Antibody Fv design against a dinitrogenase iron-molybdenum cofactor biosynthesis domain-containing protein from Aeromonas

The site on this Aeromonas protein posed a mixed chemical problem. Its strands presented hydrophobic and aromatic side chains beside an aspartate, while neighbouring loops offered prolines, backbone polar groups and basic residues. A binder had to cover nonpolar surface while accommodating charges of both signs. All structures and outcomes described here were computed, and none was measured.

Target sequence: MLIAIPVENDRFIPHVARAPIFWLQDASGKRLGYLDAPAGGCKGPLPGSLRQQGVTHLVVRRIGEQMLARMQAAGIDVVYAERGWQPGQPLPSASLTRSDSTRQPAAIVRIRGRS

Starting Fv: VH: EVQLVESGGGLIQPGGSLRLSCVVSGFTISDYGMSWIRQAPGKGLEWVSVIFRRGGTYYADSVKGRFTISRDSSQNTLYLQMNSLRAEDTAVYYCARVNNYLDAWGQGTLVTVSS VL: DIQMTQSPSPLSASVGDRVTITCQASQDINKLLNWYQQKPGKAPKLLIHDASKLAAGVPSRFSGSGSGTDFTFTISSLQPEDIATYYCQQHVTIRLTFGGGTKVEIK

In silico complex, binder last:
Amino acid sequence: MLIAIPVENDRFIPHVARAPIFWLQDASGKRLGYLDAPAGGCKGPLPGSLRQQGVTHLVVRRIGEQMLARMQAAGIDVVYAERGWQPGQPLPSASLTRSDSTRQPAAIVRIRGRS
Amino acid sequence: EVQLVESGGGLIQPGGSLRLSCVVSGFTISDYGMSWIRQAPGKGLEWVSVIFRRGGTYYADSVKGRFTISRDSSQNTLYLQMNSLRAEDTAVYYCARVNNYLDAWGQGTLVTVSS
Amino acid sequence: DIQMTQSPSPLSASVGDRVTITCQASQDINKLLNWYQQKPGKAPKLLIHDASKLAAGVPSRFSGSGSGTDFTFTISSLQPEDIATYYCQQHVTIRLTFGGGTKVEIK
């Protein structure tokens, strides 16, 4: 399991498409490196780049519908961080949910098959 | 063929400023991260700075606030602006391409900071 | 920052000798450790990435092993052209750190 977290100056940021760097870790919070984010906009090569690195999970606060679909198509499960969660901590619990008009239920993780 | 050529080194007094250039060929500079590494005479290698593909910049604590990394994609050139130079900044400065590793290096340019 | 401690330095050996250099990280870096060779007056060259993977074109007499905090770099049979300083380097963090270097000399 290789988990990517969008960061700037090692701080978790909510905007996946704007992150200059992805922090990489395992489920326990052990740091496993970083990924230089590829150039490009919302249709850019980020999901493919994450998959090529072996990323299985992406932690977000929120994500747009198009980017979510592209992550799922790349076989990357999206995990929603609870408030206060930071890189270096264990993977956010799937059971935590916050009421928010723009937020997904916490820790919904799906892997789509690929041919 | 990948080539990196540094220039702009020289003798400067403490407190002075100097700009290093690194002209690259055989690749497009914005497709990779780019880094500066330095080596004081008779000493080991020290990482100085990196600029990532989305333009995120990072610095060693010893140079933060004094040095600025930048690039010009139209000229395929990496820069290091060095301000408030100190004697301990005396080194050969290498530029290197970041492709998960420092996989291509220039031959370096010498900066000497001496009163 | 992650500190990298390299030993021995310097090292003298004869042609044909097996040479071993060690590198210790101040914290667990998994296998994210590289080895570079720097010949006198030249830029460093990547030899080994991720503890044990040979870079393209690197002779098979060079090898690396280890994980966690303790790493070993080996030259199985020292050649005259292997006179150089060897550096380990971690890449777990953006703030890269190098070992102090091991200068290898021929007796």

HC and LC mark the antibody's heavy and light chains, each numbered sequentially rather than by an antibody scheme. In the starting model, CDR-H2 lay against target A17, A19 to I21, Y34 and D36 to P38. CDR-L1 met target K30 and L32, and CDR-L3 met target I21, R31 and Y34. Each mutant was compared with the reference, meaning the best design up to that point.

LC L32F, in CDR-L1, underperformed the starting design in silico by a wide margin. The leucine had packed against the target's own L32, but with phenylalanine no reliable binding mode emerged. A rigid, larger ring may not have fitted the available space.

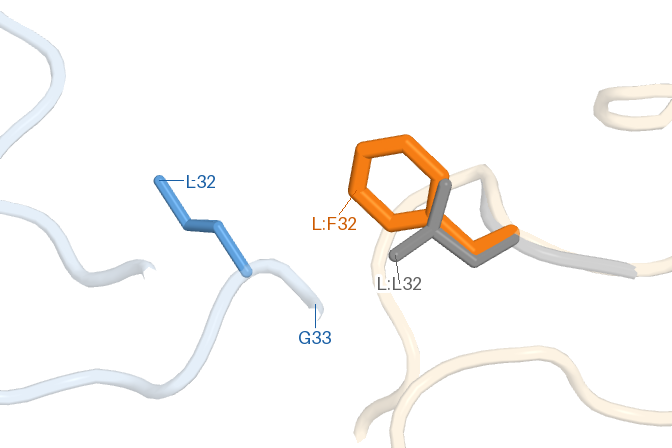
LC L32F laid onto the earlier design's pose near target L32 and G33, with the old side chain gray, the new one orange and target residues blue. In every panel, a dashed line is a polar contact in that particular model; some don't hold up in repeat predictions, and the text doesn't count them.

HC F52S + LC T93I also underperformed heavily, and the complex could not be modelled with confidence. HC F52 in CDR-H2 had covered target I21, Y34 and D36, whereas LC T93 in CDR-L3 only grazed target R31 and Y34. Losing the aromatic ring was a plausible cause, although the two changes were not separated.

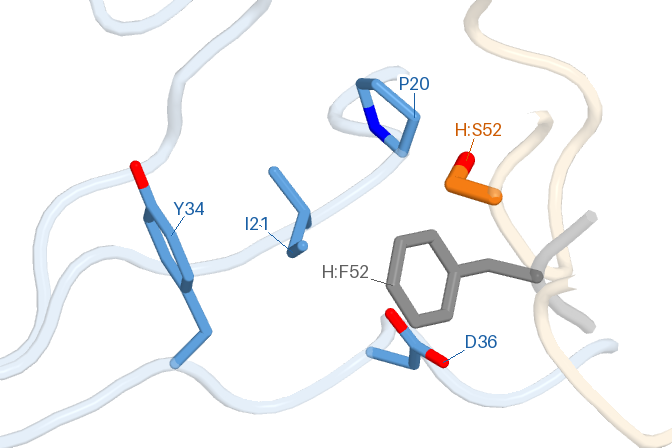
HC F52S with target P20, I21, Y34 and D36.

HC G56A, in CDR-H2, outperformed the reference in silico and was carried forward. Glycine had scarcely reached target P20, while alanine packed against it. A methyl group suits the nonpolar face of a proline ring, and that contact may have outweighed the accompanying loss of a hydrogen bond from HC R54 to the backbone of target P38.

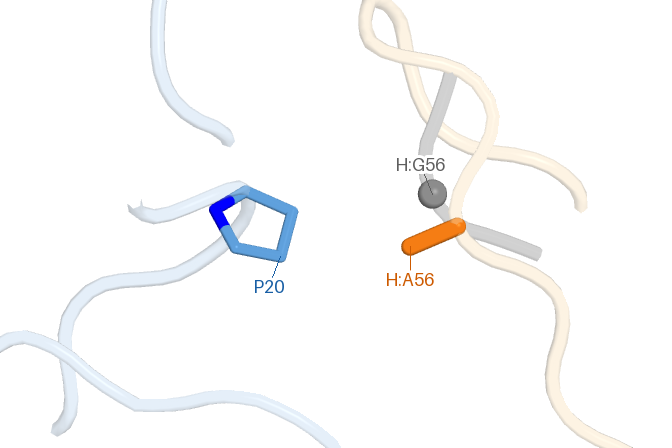
HC G56A with target P20.

With LC V92L, in CDR-L3, the mutant outperformed the alanine-bearing design and became the reference. Valine had rested on target R31, and leucine kept that contact while extending to target L32. The extra carbon probably let one side chain cover both the aliphatic stem of the arginine and the neighbouring leucine.

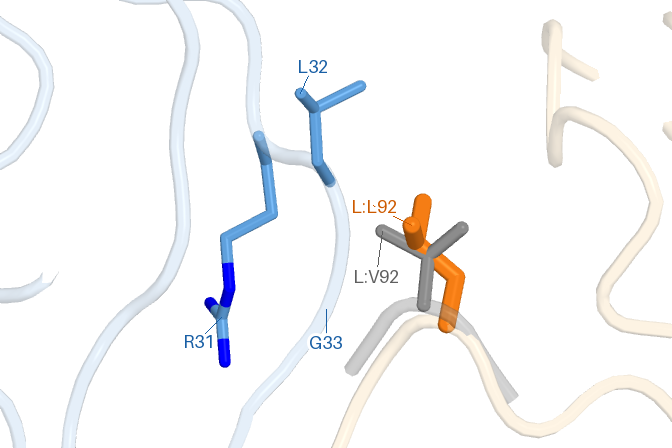
LC V92L with target R31, L32 and G33.

LC H91R performed about level with the reference and was not retained. Both histidine and arginine at this CDR-L3 position made only marginal contact with target Y34. The added length and charge apparently found no useful partner.

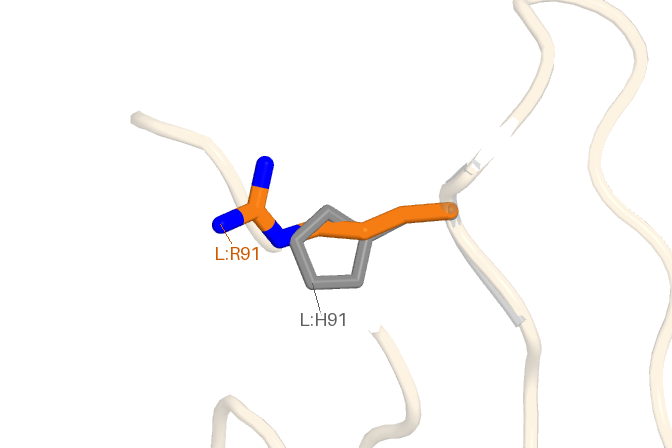
LC H91R, with no target residue close enough to be drawn.

HC R53Y underperformed severely in silico. This CDR-H2 arginine had packed on target D36 and P38, formed a salt bridge with D36, and hydrogen-bonded to it through contacts involving the backbone of each residue. The tyrosine mutant had no dependable pose. Replacing a flexible cation with a neutral ring probably suited neither the charge nor the shape of this spot.

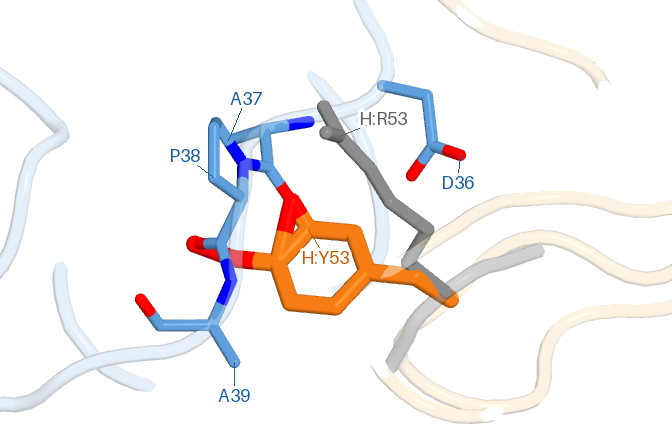
HC R53Y with target D36, A37, P38 and A39.

At the adjacent position, HC R54E underperformed by a large margin too. Arginine had hydrogen-bonded to the backbone of target A17 and A19 and packed against R18, P20 and A37. With glutamate, the antibody could not be placed confidently. Glutamate is shorter and cannot donate hydrogen bonds to backbone carbonyls, and its charge may also have been unwelcome near target D36.

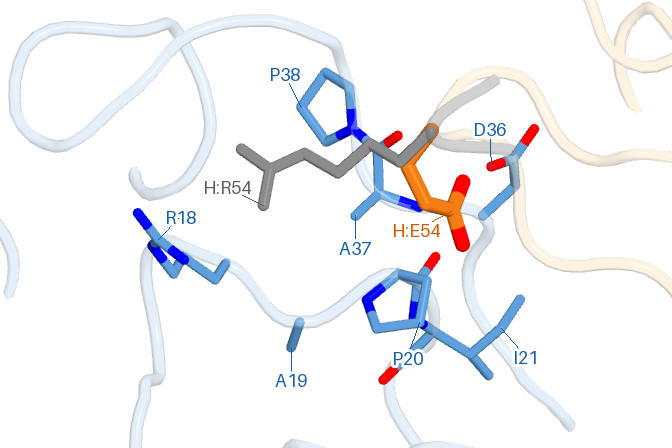
HC R54E laid onto the earlier design's pose, with target R18 to I21 and D36 to P38.

LC L32N roughly matched the reference, which stayed in place. By this stage the leucine only brushed target L32 and G33. Asparagine formed a hydrogen bond to the backbone of target L32, and LC N30 gained packing on that residue, without a net predicted benefit. Together with the phenylalanine mutant, this suggested that size mattered more here than polarity.

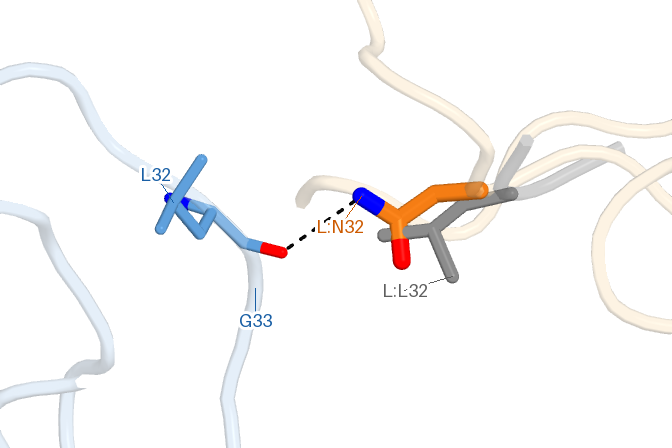
LC L32N with target L32 and G33.

HC G33F, in CDR-H1, greatly underperformed the reference. Glycine had sat at the very edge of contact with target D36, and phenylalanine left the model without a credible binding mode. The ring may have crowded the area where CDR-H2 engaged the aspartate.

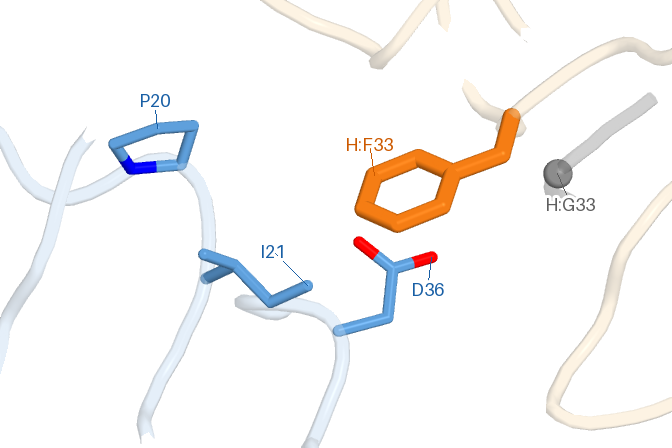
HC G33F with target P20, I21 and D36.

The HC F52L mutant underperformed in silico. Leucine preserved the packing on target I21 and D36 but no longer reached Y34, and HC R54 lost its contact with target R18. Hydrophobicity alone therefore seemed insufficient, since a broad aromatic ring could span more of this strand surface.

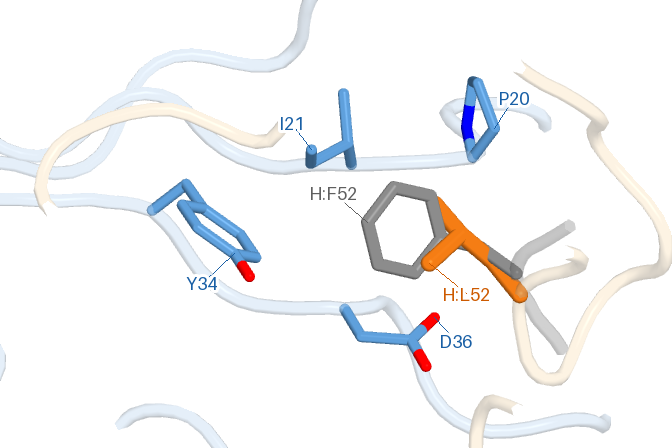
HC F52L with target P20, I21, Y34 and D36.

HC R54G underperformed the reference by far. Glycine merely skimmed target A37, giving up the hydrogen bonds to the A17 and A19 backbone and the packing on R18 and P20. Because this change introduced no negative charge, it suggested that losing arginine's reach and donor groups was costly in itself.

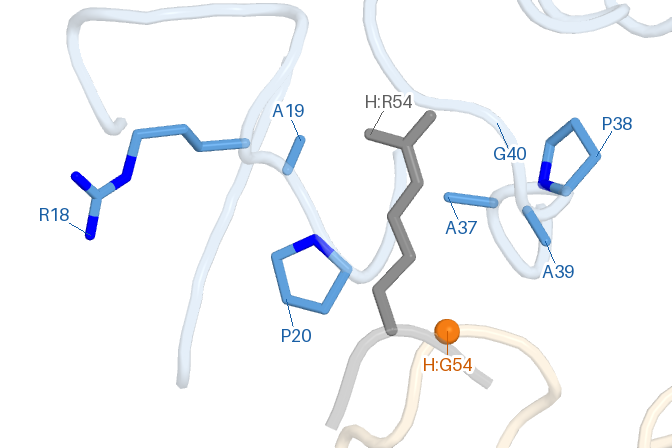
HC R54G with target R18 to P20 and A37 to G40.

HC F52Y + LC I94P outperformed the reference in silico, and both changes were carried forward. Tyrosine kept the ring's packing on target I21, Y34 and D36 and added a hydrogen bond to Y34. In CDR-L3, proline retained isoleucine's contact with target Y34 but gave up I21, while LC T93 gained packing on target R31. The new hydroxyl, a stiffer loop or both may have helped, but neither change was tested alone.

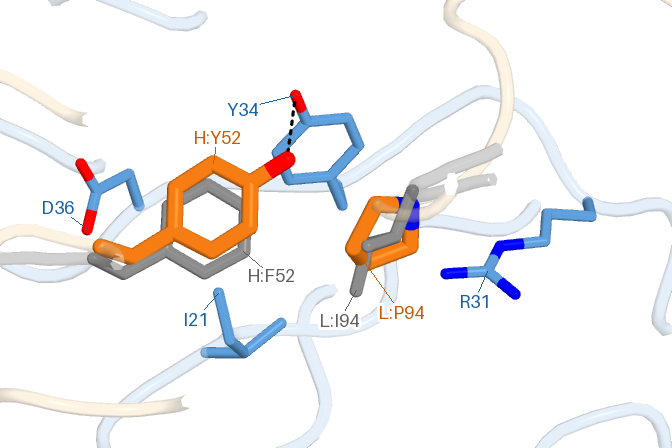
HC F52Y + LC I94P with target I21, R31, Y34 and D36.

LC P94Y underperformed this new reference markedly. Proline had packed on target Y34, whereas the tyrosine mutant yielded no trustworthy pose. Since both isoleucine and proline had been accommodated, the bulk of the aromatic ring was a likelier explanation than the loss of rigidity alone.

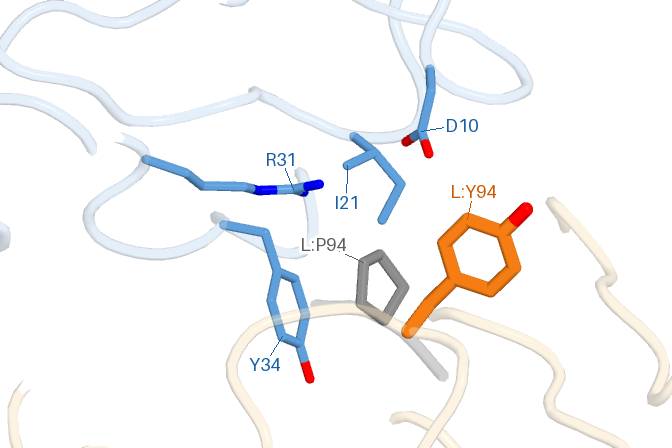
LC P94Y laid onto the earlier design's pose, with target D10, I21, R31 and Y34.

For HC R53K, performance in silico was essentially unchanged, and arginine was kept. Lysine preserved the hydrogen bond from its own backbone to target D36 and the packing on D36 and P38, and it added contact with A37. The salt bridge and the hydrogen bond to the target backbone disappeared. Set beside the tyrosine mutant, this implied that a long, flexible, basic side chain mattered more than that particular salt bridge.

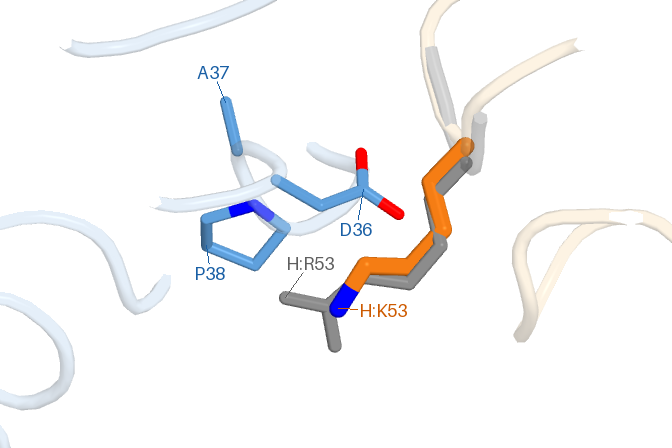
HC R53K with target D36, A37 and P38.

HC Y52N underperformed the reference. Asparagine hydrogen-bonded to target D36 and the P20 backbone and still packed on D36, but it lost the ring's contacts with I21 and Y34. LC P94 gained packing on target I21, while HC R53 lost its backbone hydrogen bond and salt bridge to D36 and its packing on P38. The new polar contacts apparently did not repay the lost aromatic cover and the disturbance next door.

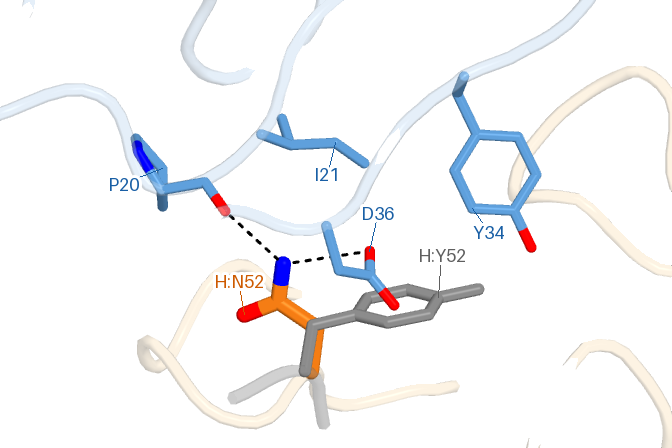
HC Y52N with target P20, I21, Y34 and D36.

LC N30H, in CDR-L1, underperformed substantially. In the reference, the asparagine hydrogen-bonded to target K30, and with histidine no convincing complex was predicted. The larger ring may have been unable to reproduce the amide's geometry, though the contacts alone did not explain so large an effect.

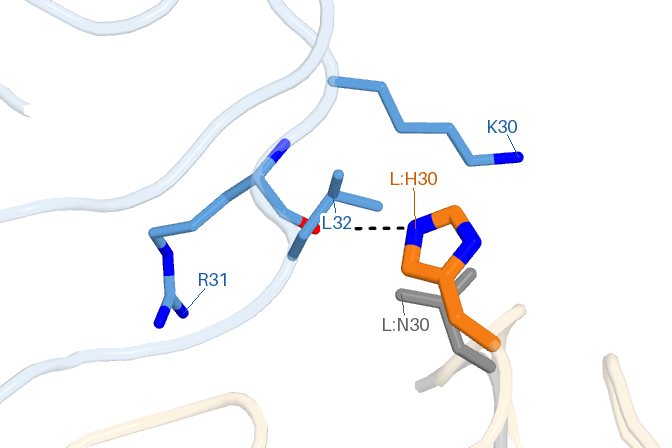
LC N30H with target K30, R31 and L32.

HC G33L underperformed strongly in silico. Leucine packed on target D36, which glycine had hardly touched, so an added contact accompanied a poorer result. As with phenylalanine, nonpolar bulk here may have crowded the aspartate or shielded its charge from water without offering a polar partner.

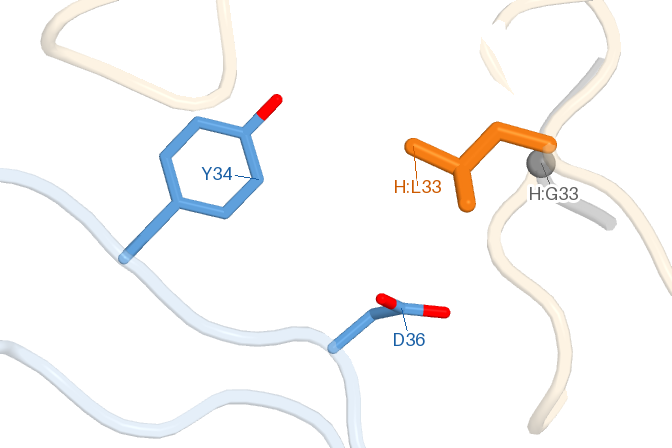
HC G33L with target Y34 and D36.

The best design overall carried HC F52Y + HC G56A + LC V92L + LC I94P. It far outperformed the starting Fv in silico, and its interface was predicted with confidence.

Final Fv: VH: EVQLVESGGGLIQPGGSLRLSCVVSGFTISDYGMSWIRQAPGKGLEWVSVIYRRGATYYADSVKGRFTISRDSSQNTLYLQMNSLRAEDTAVYYCARVNNYLDAWGQGTLVTVSS VL: DIQMTQSPSPLSASVGDRVTITCQASQDINKLLNWYQQKPGKAPKLLIHDASKLAAGVPSRFSGSGSGTDFTFTISSLQPEDIATYYCQQHLTPRLTFGGGTKVEIK

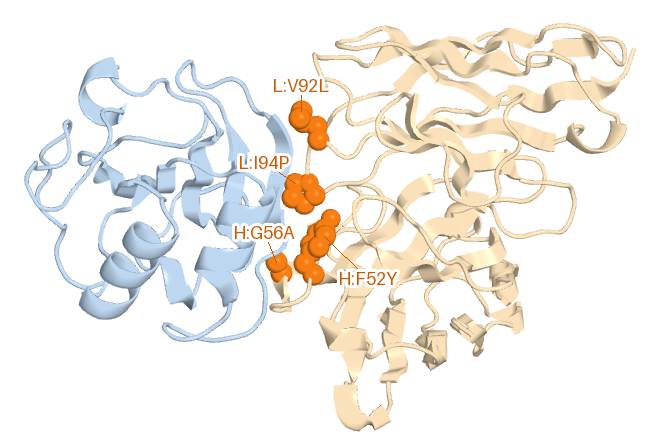
The whole final complex, with the target pale blue, the binder pale orange and side chains that differ from the start shown as orange spheres.

The predictions favored an interface carried mainly by CDR-H2. They called for an aromatic ring at HC 52 over target I21, Y34 and D36, a flexible basic residue at HC 53 beside target D36 and P38, and arginine at HC 54 to reach the backbone of target A17 and A19. Alanine was preferred to glycine at HC 56, against target P20. HC Y58 on target I21 and the salt bridge from LC D28 to target K30 were present in the final model, but neither antibody residue was varied.

On the light chain, the predictions favored leucine at LC 92 across target R31 and L32, asparagine at LC 30 beside target K30, and a compact nonpolar residue at LC 94 against target Y34, with proline supported only in combination with HC Y52. They argued against large side chains in place of HC G33, against leucine or asparagine at HC 52, against shortening or reversing the charge of HC R54, and against aromatic rings at HC 53, LC 30, LC 32 and LC 94. Overall, the models favored modest extensions onto nearby nonpolar surface that left the CDR-H2 contacts around target D36 intact.